A binder for this site on the ImmA/IrrE family metallo-endopeptidase from Parerythrobacter faces a mixed chemical problem. Methionines, leucines and prolines offer greasy surface to cover, but they lie among charged and polar groups that need water or a hydrogen-bonding partner.

The target sequence: MEACNWQEPGGLPEVNRMVDFIEGLGIEVFVDTVPDAEEMGMTIRKGAIIIDPAAPVYPGDLLHEAGHLAVADPQQRATMEQMSDDPGEEMAAIAWSAAATVPCEITLEVLFHDMGYKGHAASLRMNFSQGNFLGVPMLAMWDMTAELHRPTPDMPAYPRMTRWLRGGDPVA

The starting minibinder, 76 residues long: MVDEEIKKEVIKKLEKVDLGENEKVILNKIKKAENDEEIIEALFKLVEYAEKEEDPEKRYAIQEVIIQMALHYLPP

Folding the sequences together gives this model.
Amino acid sequence: MEACNWQEPGGLPEVNRMVDFIEGLGIEVFVDTVPDAEEMGMTIRKGAIIIDPAAPVYPGDLLHEAGHLAVADPQQRATMEQMSDDPGEEMAAIAWSAAATVPCEITLEVLFHDMGYKGHAASLRMNFSQGNFLGVPMLAMWDMTAELHRPTPDMPAYPRMTRWLRGGDPVA
Amino acid sequence: MVDEEIKKEVIKKLEKVDLGENEKVILNKIKKAENDEEIIEALFKLVEYAEKEEDPEKRYAIQEVIIQMALHYLPP
Repeated sequence: MEACNWQEPGGLPEVNRMVDFIEGLGIEVFVDTVPDAEEMGMTIRKGAIIIDPAAPVYPGDLLHEAGHLAVADPQQRATMEQMSDDPGEEMAAIAWSAAATVPCEITLEVLFHDMGYKGHAASLRMNFSQGNFLGVPMLAMWDMTAELHRPTPDMPAYPRMTRWLRGGDPVA
Repeated sequence: MVDEEIKKEVIKKLEKVDLGENEKVILNKIKKAENDEEIIEALFKLVEYAEKEEDPEKRYAIQEVIIQMALHYLPP
């Protein structure tokens, strides 16, 4: 991770905590050259996150890439070569990444950085900080969490996660 | 600077839902929006309303609109 060109907000402490969490789920993170890295500093290959050390990259994007792998169809996750363009999976990845900030001990500023999200990261930070979440119904559909007003005895409401991987085992 | 084609599609889908008074206010805000921030504000109000909607068919219809709006304005 030290070999990468990490851009603020966040740095190696946040990166290392996010990588530890992601790898603890069984998702691998590698540093390797990525074709067209000047346009994309991170990509997905064979269900792993690949970081190009020559490209500028933002620490929070680790959780966004991991979110796409986490919400993917479990039969397709290990062979994924790019983020899904499915609308529901995009929104689910956003909600997943925000929930992951708690175990990773990172801020919404690090996650929802101003160089992403088509320039609307400030709106994401404001709404998520106020409990106005996006993408939770998709996570709930896949039994990863419950919607805020519909918890069950075995599945507490978002942002508490019961499963970190779609189709995976519940957390202990 | 609002993408008028996406705005029209969102309005069309929302008008097919049996909207209560609060959703009609949100629909009107979308129709009048002059910038992306106003659209995103309306999106999060729809999220709040859909969370409280007890009818699953109506809730899912509103959530589909939310996904379309969010996909256009929010992914990296």

Every structure here, and every gain, loss or tie, is a computational estimate rather than a measurement. Each design makes substitutions in the best binder so far, the incumbent, and is compared with it.

## Design 1: K52M and I66L

Q: Binder Lys52 in helix 3 grazes target Arg150, and Ile66 in helix 4 grazes target Leu134. How do K52M and I66L change binding?

A: They sharply erode predicted binding. The variant cannot be placed reliably on the target, and such faint original contacts do not explain why.

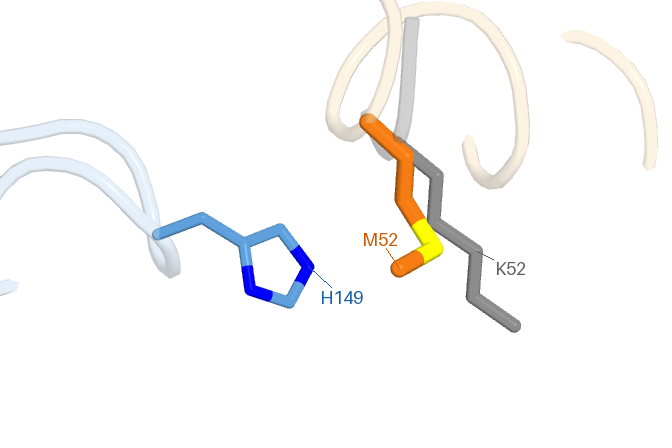
K52M near target His149, with the old side chain gray, the new one orange and the target blue. Only one of the repeated predictions is pictured each time, with dashes for its possible hydrogen bonds; the discussion ignores those that don't recur across predictions.

## Design 2: R59K and Q63V

Q: In binder helix 4, Arg59 lies against target Arg150 despite their like charges, and Gln63 meets target Pro137. Will R59K with Q63V bind worse?

A: Yes, far worse in the prediction, with no dependable pose. Valine may suit the helix poorly, but neither substitution can be blamed alone.

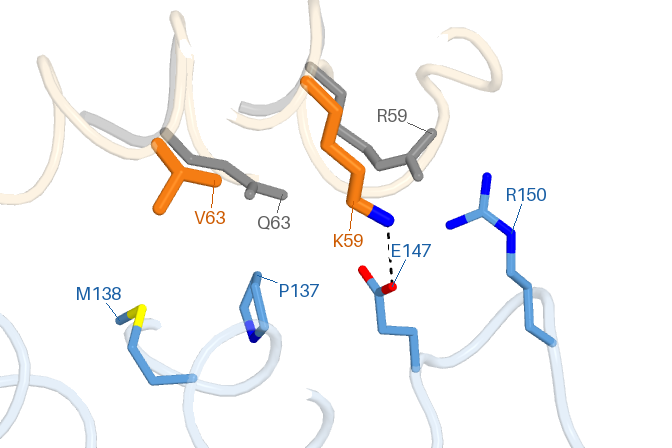
R59K and Q63V with target Pro137, Met138, Glu147 and Arg150.

## Design 3: F44H and E53A

Q: Phe44 in binder helix 3 covers target Asn127, Asn132 and Leu134, while binder loop residue Glu53 makes a backbone hydrogen bond with target Arg150. How does F44H with E53A compare with the incumbent?

A: Its predicted affinity falls far short, and no convincing complex emerges. A polar ring may be a poor partner for leucine, though E53A could also contribute.

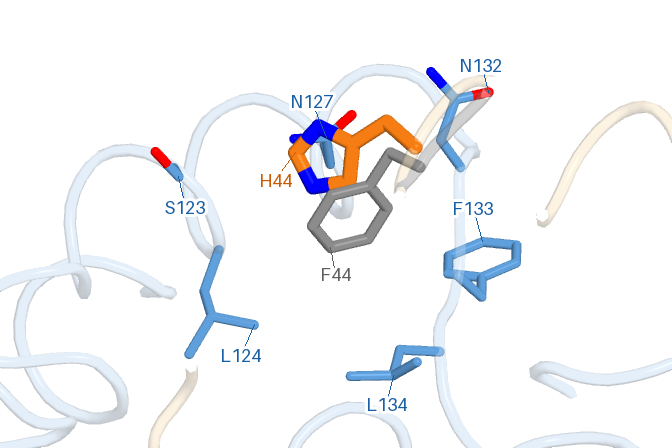
F44H, overlaid on the earlier pose, with target Asn127, Asn132 and Leu134.

## Design 4: L71A

Q: Leu71 in binder helix 4 touches target Pro87 and Glu90, with a backbone hydrogen bond to Lys118. If we make L71A, do we lose affinity?

A: No, predicted affinity rises, and L71A is carried forward. Ala71 retains only the contact with target Pro87. Removing greasy bulk beside a charged glutamate may let the helix settle more comfortably.

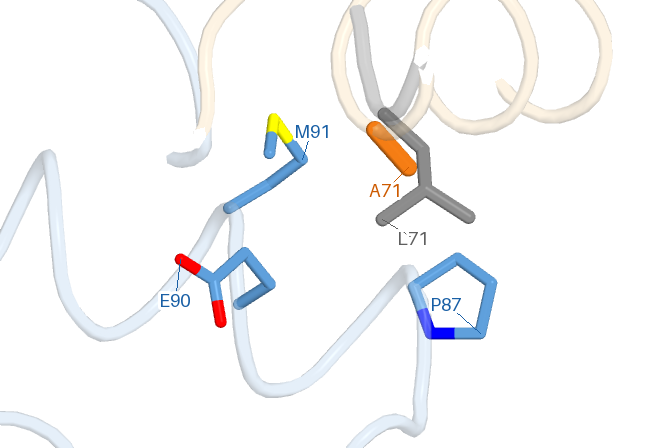
L71A with target Pro87, Glu90 and Met91.

## Design 5: E37Q and E48Y

Q: In binder helix 3, Glu37 hydrogen-bonds to target His120 and Ser123, and Glu48 brushes target Asn132. Would E37Q and E48Y strengthen binding?

A: Yes, modelled binding strengthens, and both are kept. The new residues only skim those same partners, but binder Phe44 gains contact with target Ser123 and Leu124, while binder Asp36 leaves target His120. Shedding two negative charges may reseat the helix; the credit cannot be divided.

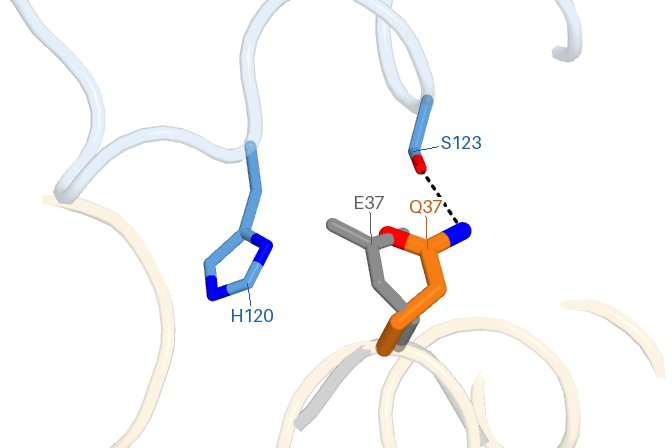
E37Q with target His120 and Ser123.

## Design 6: L74N

Q: Leu74 in binder helix 4 rests against target His120. After L74N, does the binder attach better?

A: No, it is predicted to attach far less well, and its placement becomes uncertain. Asparagine probably costs more to strip of water and cannot replace leucine's nonpolar packing.

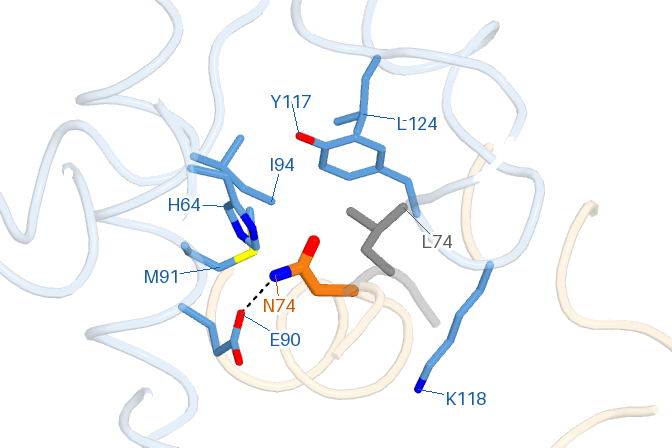
L74N with target Met91, Tyr117 and Leu124.

## Design 7: P75N

Q: Pro75 in the binder's tail touches target Glu90 and makes a backbone hydrogen bond with Lys118. What does P75N do to binding?

A: It leaves computed binding about as is, so the incumbent stays. Asn75 only brushes target Tyr117 and Lys118, while binder Ile67 picks up target Met91, perhaps offsetting the lost contacts.

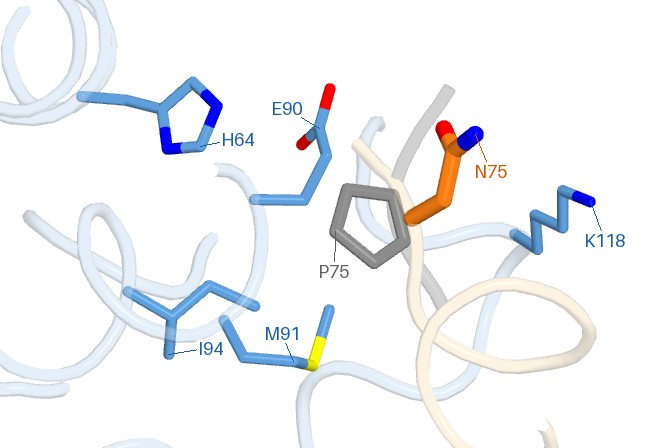
P75N with target Glu90, Met91 and Lys118.

## Design 8: E51Y

Q: Glu51 in binder helix 3 sits near like-charged target Glu147, but hydrogen-bonds to the backbone of Leu148 and His149 and forms a salt bridge with Arg150. Is E51Y going to bind worse?

A: Yes, predicted binding is worse. Tyr51 lies against target Phe133 and Leu148 and bonds to the Phe133 backbone. That apparently cannot replace a carboxylate holding the target loop at several points.

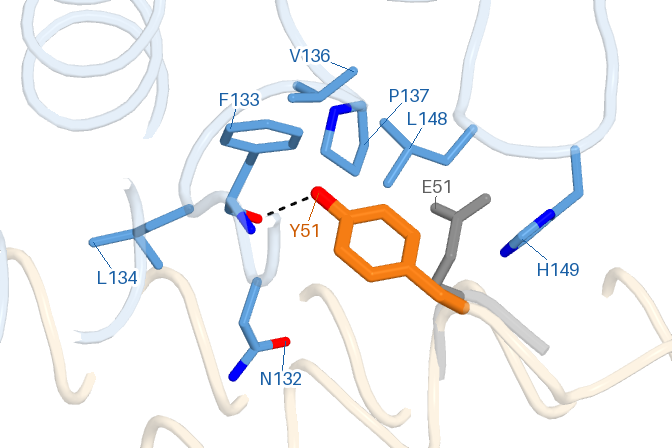
E51Y with target Phe133, Leu148 and His149.

## Design 9: P75G

Q: Binder Pro75 still contacts target Glu90 and Lys118. How does P75G compare with the incumbent in affinity?

A: It is predicted to outperform the incumbent and takes its place. Gly75 keeps the backbone bond to target Lys118, and binder Pro76 now meets target Glu90. Since asparagine only ties, the benefit may come from glycine's tiny size or unusual backbone freedom, beyond simply removing proline.

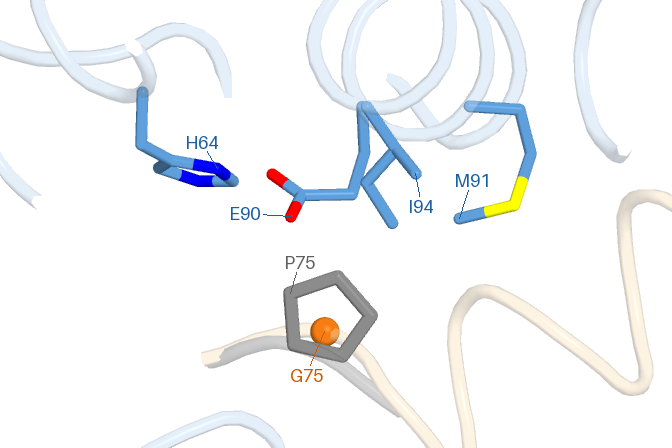
P75G with target His64, Glu90, Met91 and Ile94.

## Design 10: I67M and A70R

Q: In binder helix 4, Ile67 nestles against target Pro87, Met91 and Met138, and Ala70 against target Met91 and Leu134. Do I67M and A70R cost affinity?

A: Yes, expected affinity falls steeply, leaving no trustworthy pose. Either substitution could disturb the fit to this hydrophobic patch.

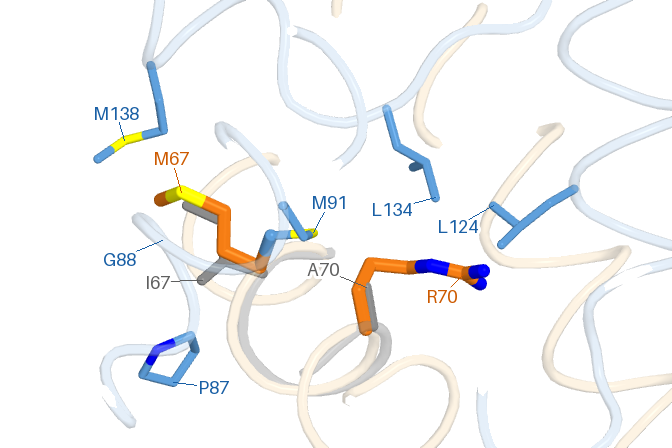
I67M and A70R with target Pro87, Met91, Leu134 and Met138.

## Design 11: Q37M and P76E

Q: Binder Gln37 now hydrogen-bonds to target Ser123, and the terminal Pro76 touches target Glu90. With Q37M and P76E, would binding get stronger?

A: No, modelled binding stays about the same, and neither is kept. Both new residues make only glancing contact. Binder Asp36 and Glu41 gain hydrogen bonds to target His120 and Asn127, respectively, possibly balancing contacts that binder Phe44 loses.

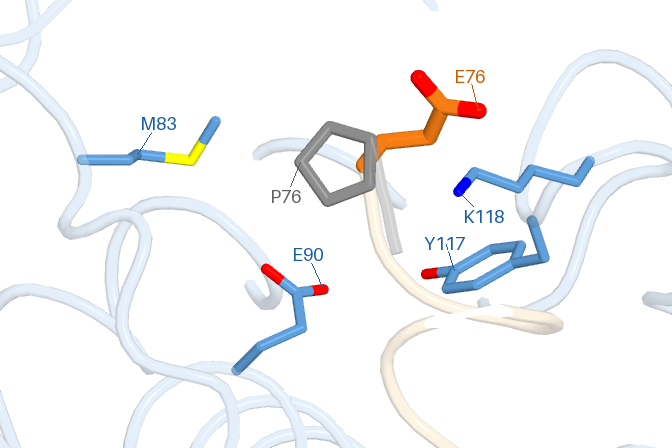
P76E with target Met83, Glu90, Tyr117 and Lys118.

## Design 12: A70R

Q: Binder Ala70 tucks its methyl group against target Met91 and Leu134. After A70R alone, does the binder attach better?

A: No, predicted attachment is far poorer, with no clear binding arrangement. Arginine is therefore damaging even without I67M, probably because a long, charged side chain cannot fit this close, greasy contact.

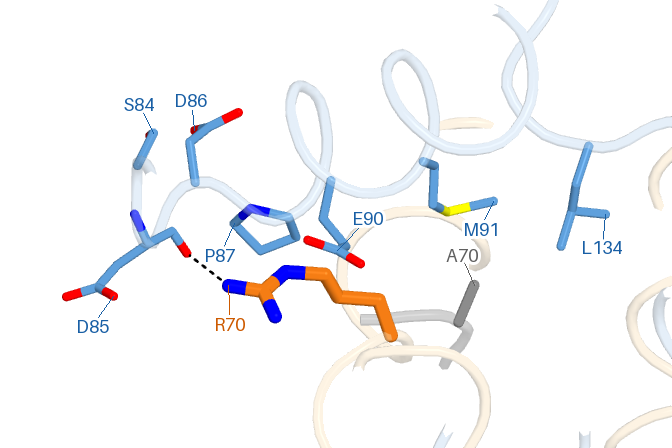
A70R with target Pro87, Glu90, Met91 and Leu134.

## Design 13: P76W

Q: Pro76 ends the binder against target Glu90. How does P76W change binding?

A: Predicted binding hardly changes, so proline stays. Trp76 reaches target Asp61, His64 and Met83, but backbone bonds from binder Tyr48 to target Asn132 and binder Gly75 to target Lys118 disappear. The gains and losses may cancel.

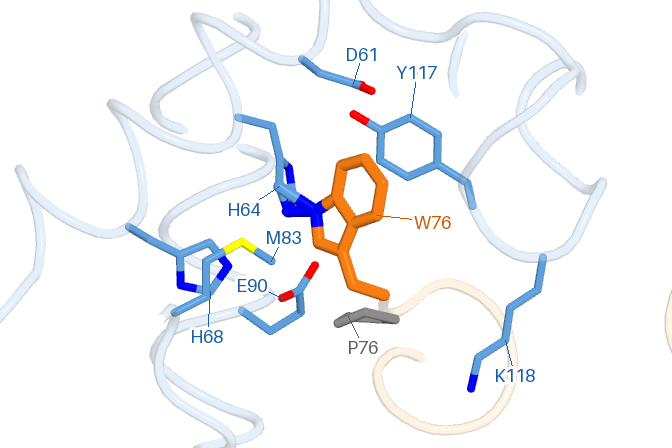
P76W with target Asp61, His64, Met83 and Glu90.

## Design 14: H72Y

Q: His72 in binder helix 4 makes a backbone hydrogen bond with target Lys118. Will H72Y bind worse?

A: No, it is expected to bind about equally, and the incumbent remains. Tyr72 makes the same bond, which presumably depends little on the side chain.

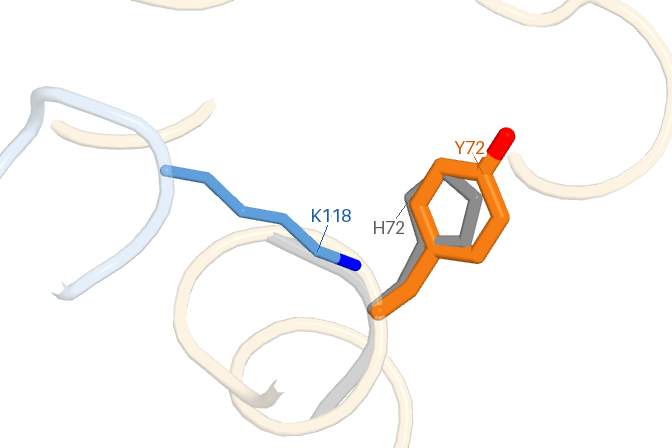
H72Y with target Lys118.

## Design 15: Q63M and L74F

Q: Binder Gln63 touches target Pro137 and hydrogen-bonds to Glu147, while binder Leu74 meets target His120 and Leu124. How does Q63M with L74F compare with the incumbent?

A: Its computed affinity falls short. Met63 keeps target Pro137 but loses the hydrogen bond. Phe74 adds target Leu134, while binder Phe44 loses target Ser123 and Leu124. Either the missing bond or crowding between the rings could be responsible.

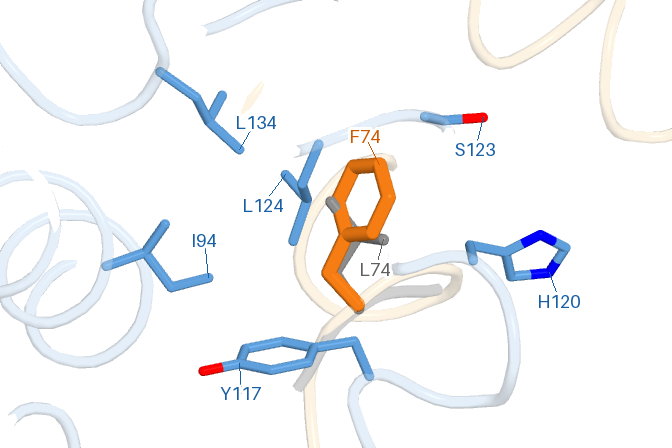
L74F with target His120, Leu124 and Leu134.

## Design 16: R59Y

Q: Binder Arg59 still lies against the positively charged target Arg150. If we make R59Y, do we lose affinity?

A: Yes, predicted affinity drops sharply. Tyr59 bonds to target Glu147 and touches His149, but binder Glu51 loses its bonds to the backbone of target Leu148 and His149, and binder Tyr48 its bond to target Asn132. Disturbing that network may outweigh any relief from charge repulsion.

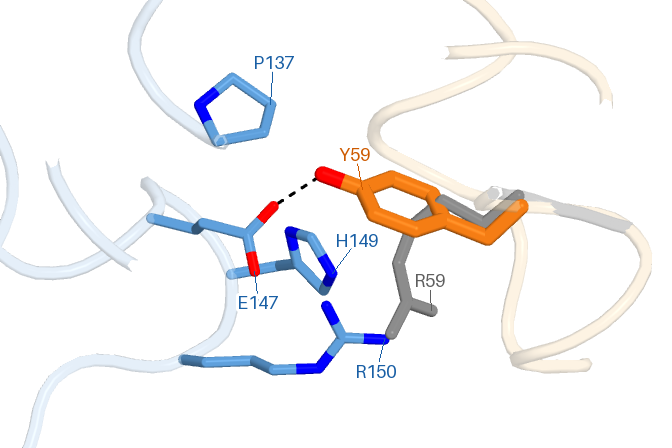
R59Y with target Glu147, His149 and Arg150.

## What this target wants

The best design carries E37Q, E48Y, L71A and P75G. It has a confidently modelled interface and is predicted to bind far better than the starting binder.

Its sequence: MVDEEIKKEVIKKLEKVDLGENEKVILNKIKKAENDQEIIEALFKLVYYAEKEEDPEKRYAIQEVIIQMAAHYLGP

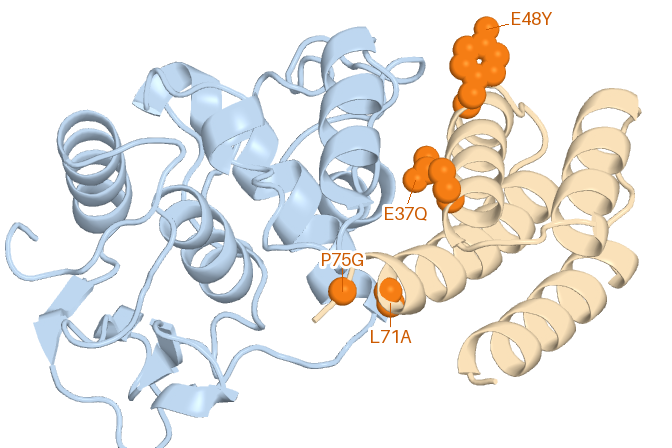
The final complex, with the target pale blue, the binder pale orange and side chains that differ from the start as orange spheres.

The predictions favor a closely fitted hydrophobic center, with binder Phe44, Ile67, Ala70 and Leu74 covering the surface around target Met91, Leu124 and Leu134. Position 70 does better small and position 74 nonpolar: arginine at the first or asparagine at the second is heavily penalized. The case for Phe44 and Ile67 rests on contacts and paired substitutions, so it is less certain.

Facing the target loop from Glu147 to Arg150, they favor keeping binder Glu51 for its hydrogen-bonding carboxylate, Arg59 despite its like-charged neighbor, and probably the amide of Gln63. Tyrosine at 51 or 59 is disfavored even though it makes new contacts.

Near target Glu90, they favor small residues, alanine at binder position 71 and glycine at 75. On helix 3, Gln37 and Tyr48 help as a pair. Positions 72 and 76 tolerate the replacements tried, but extra bulk there brings no predicted gain.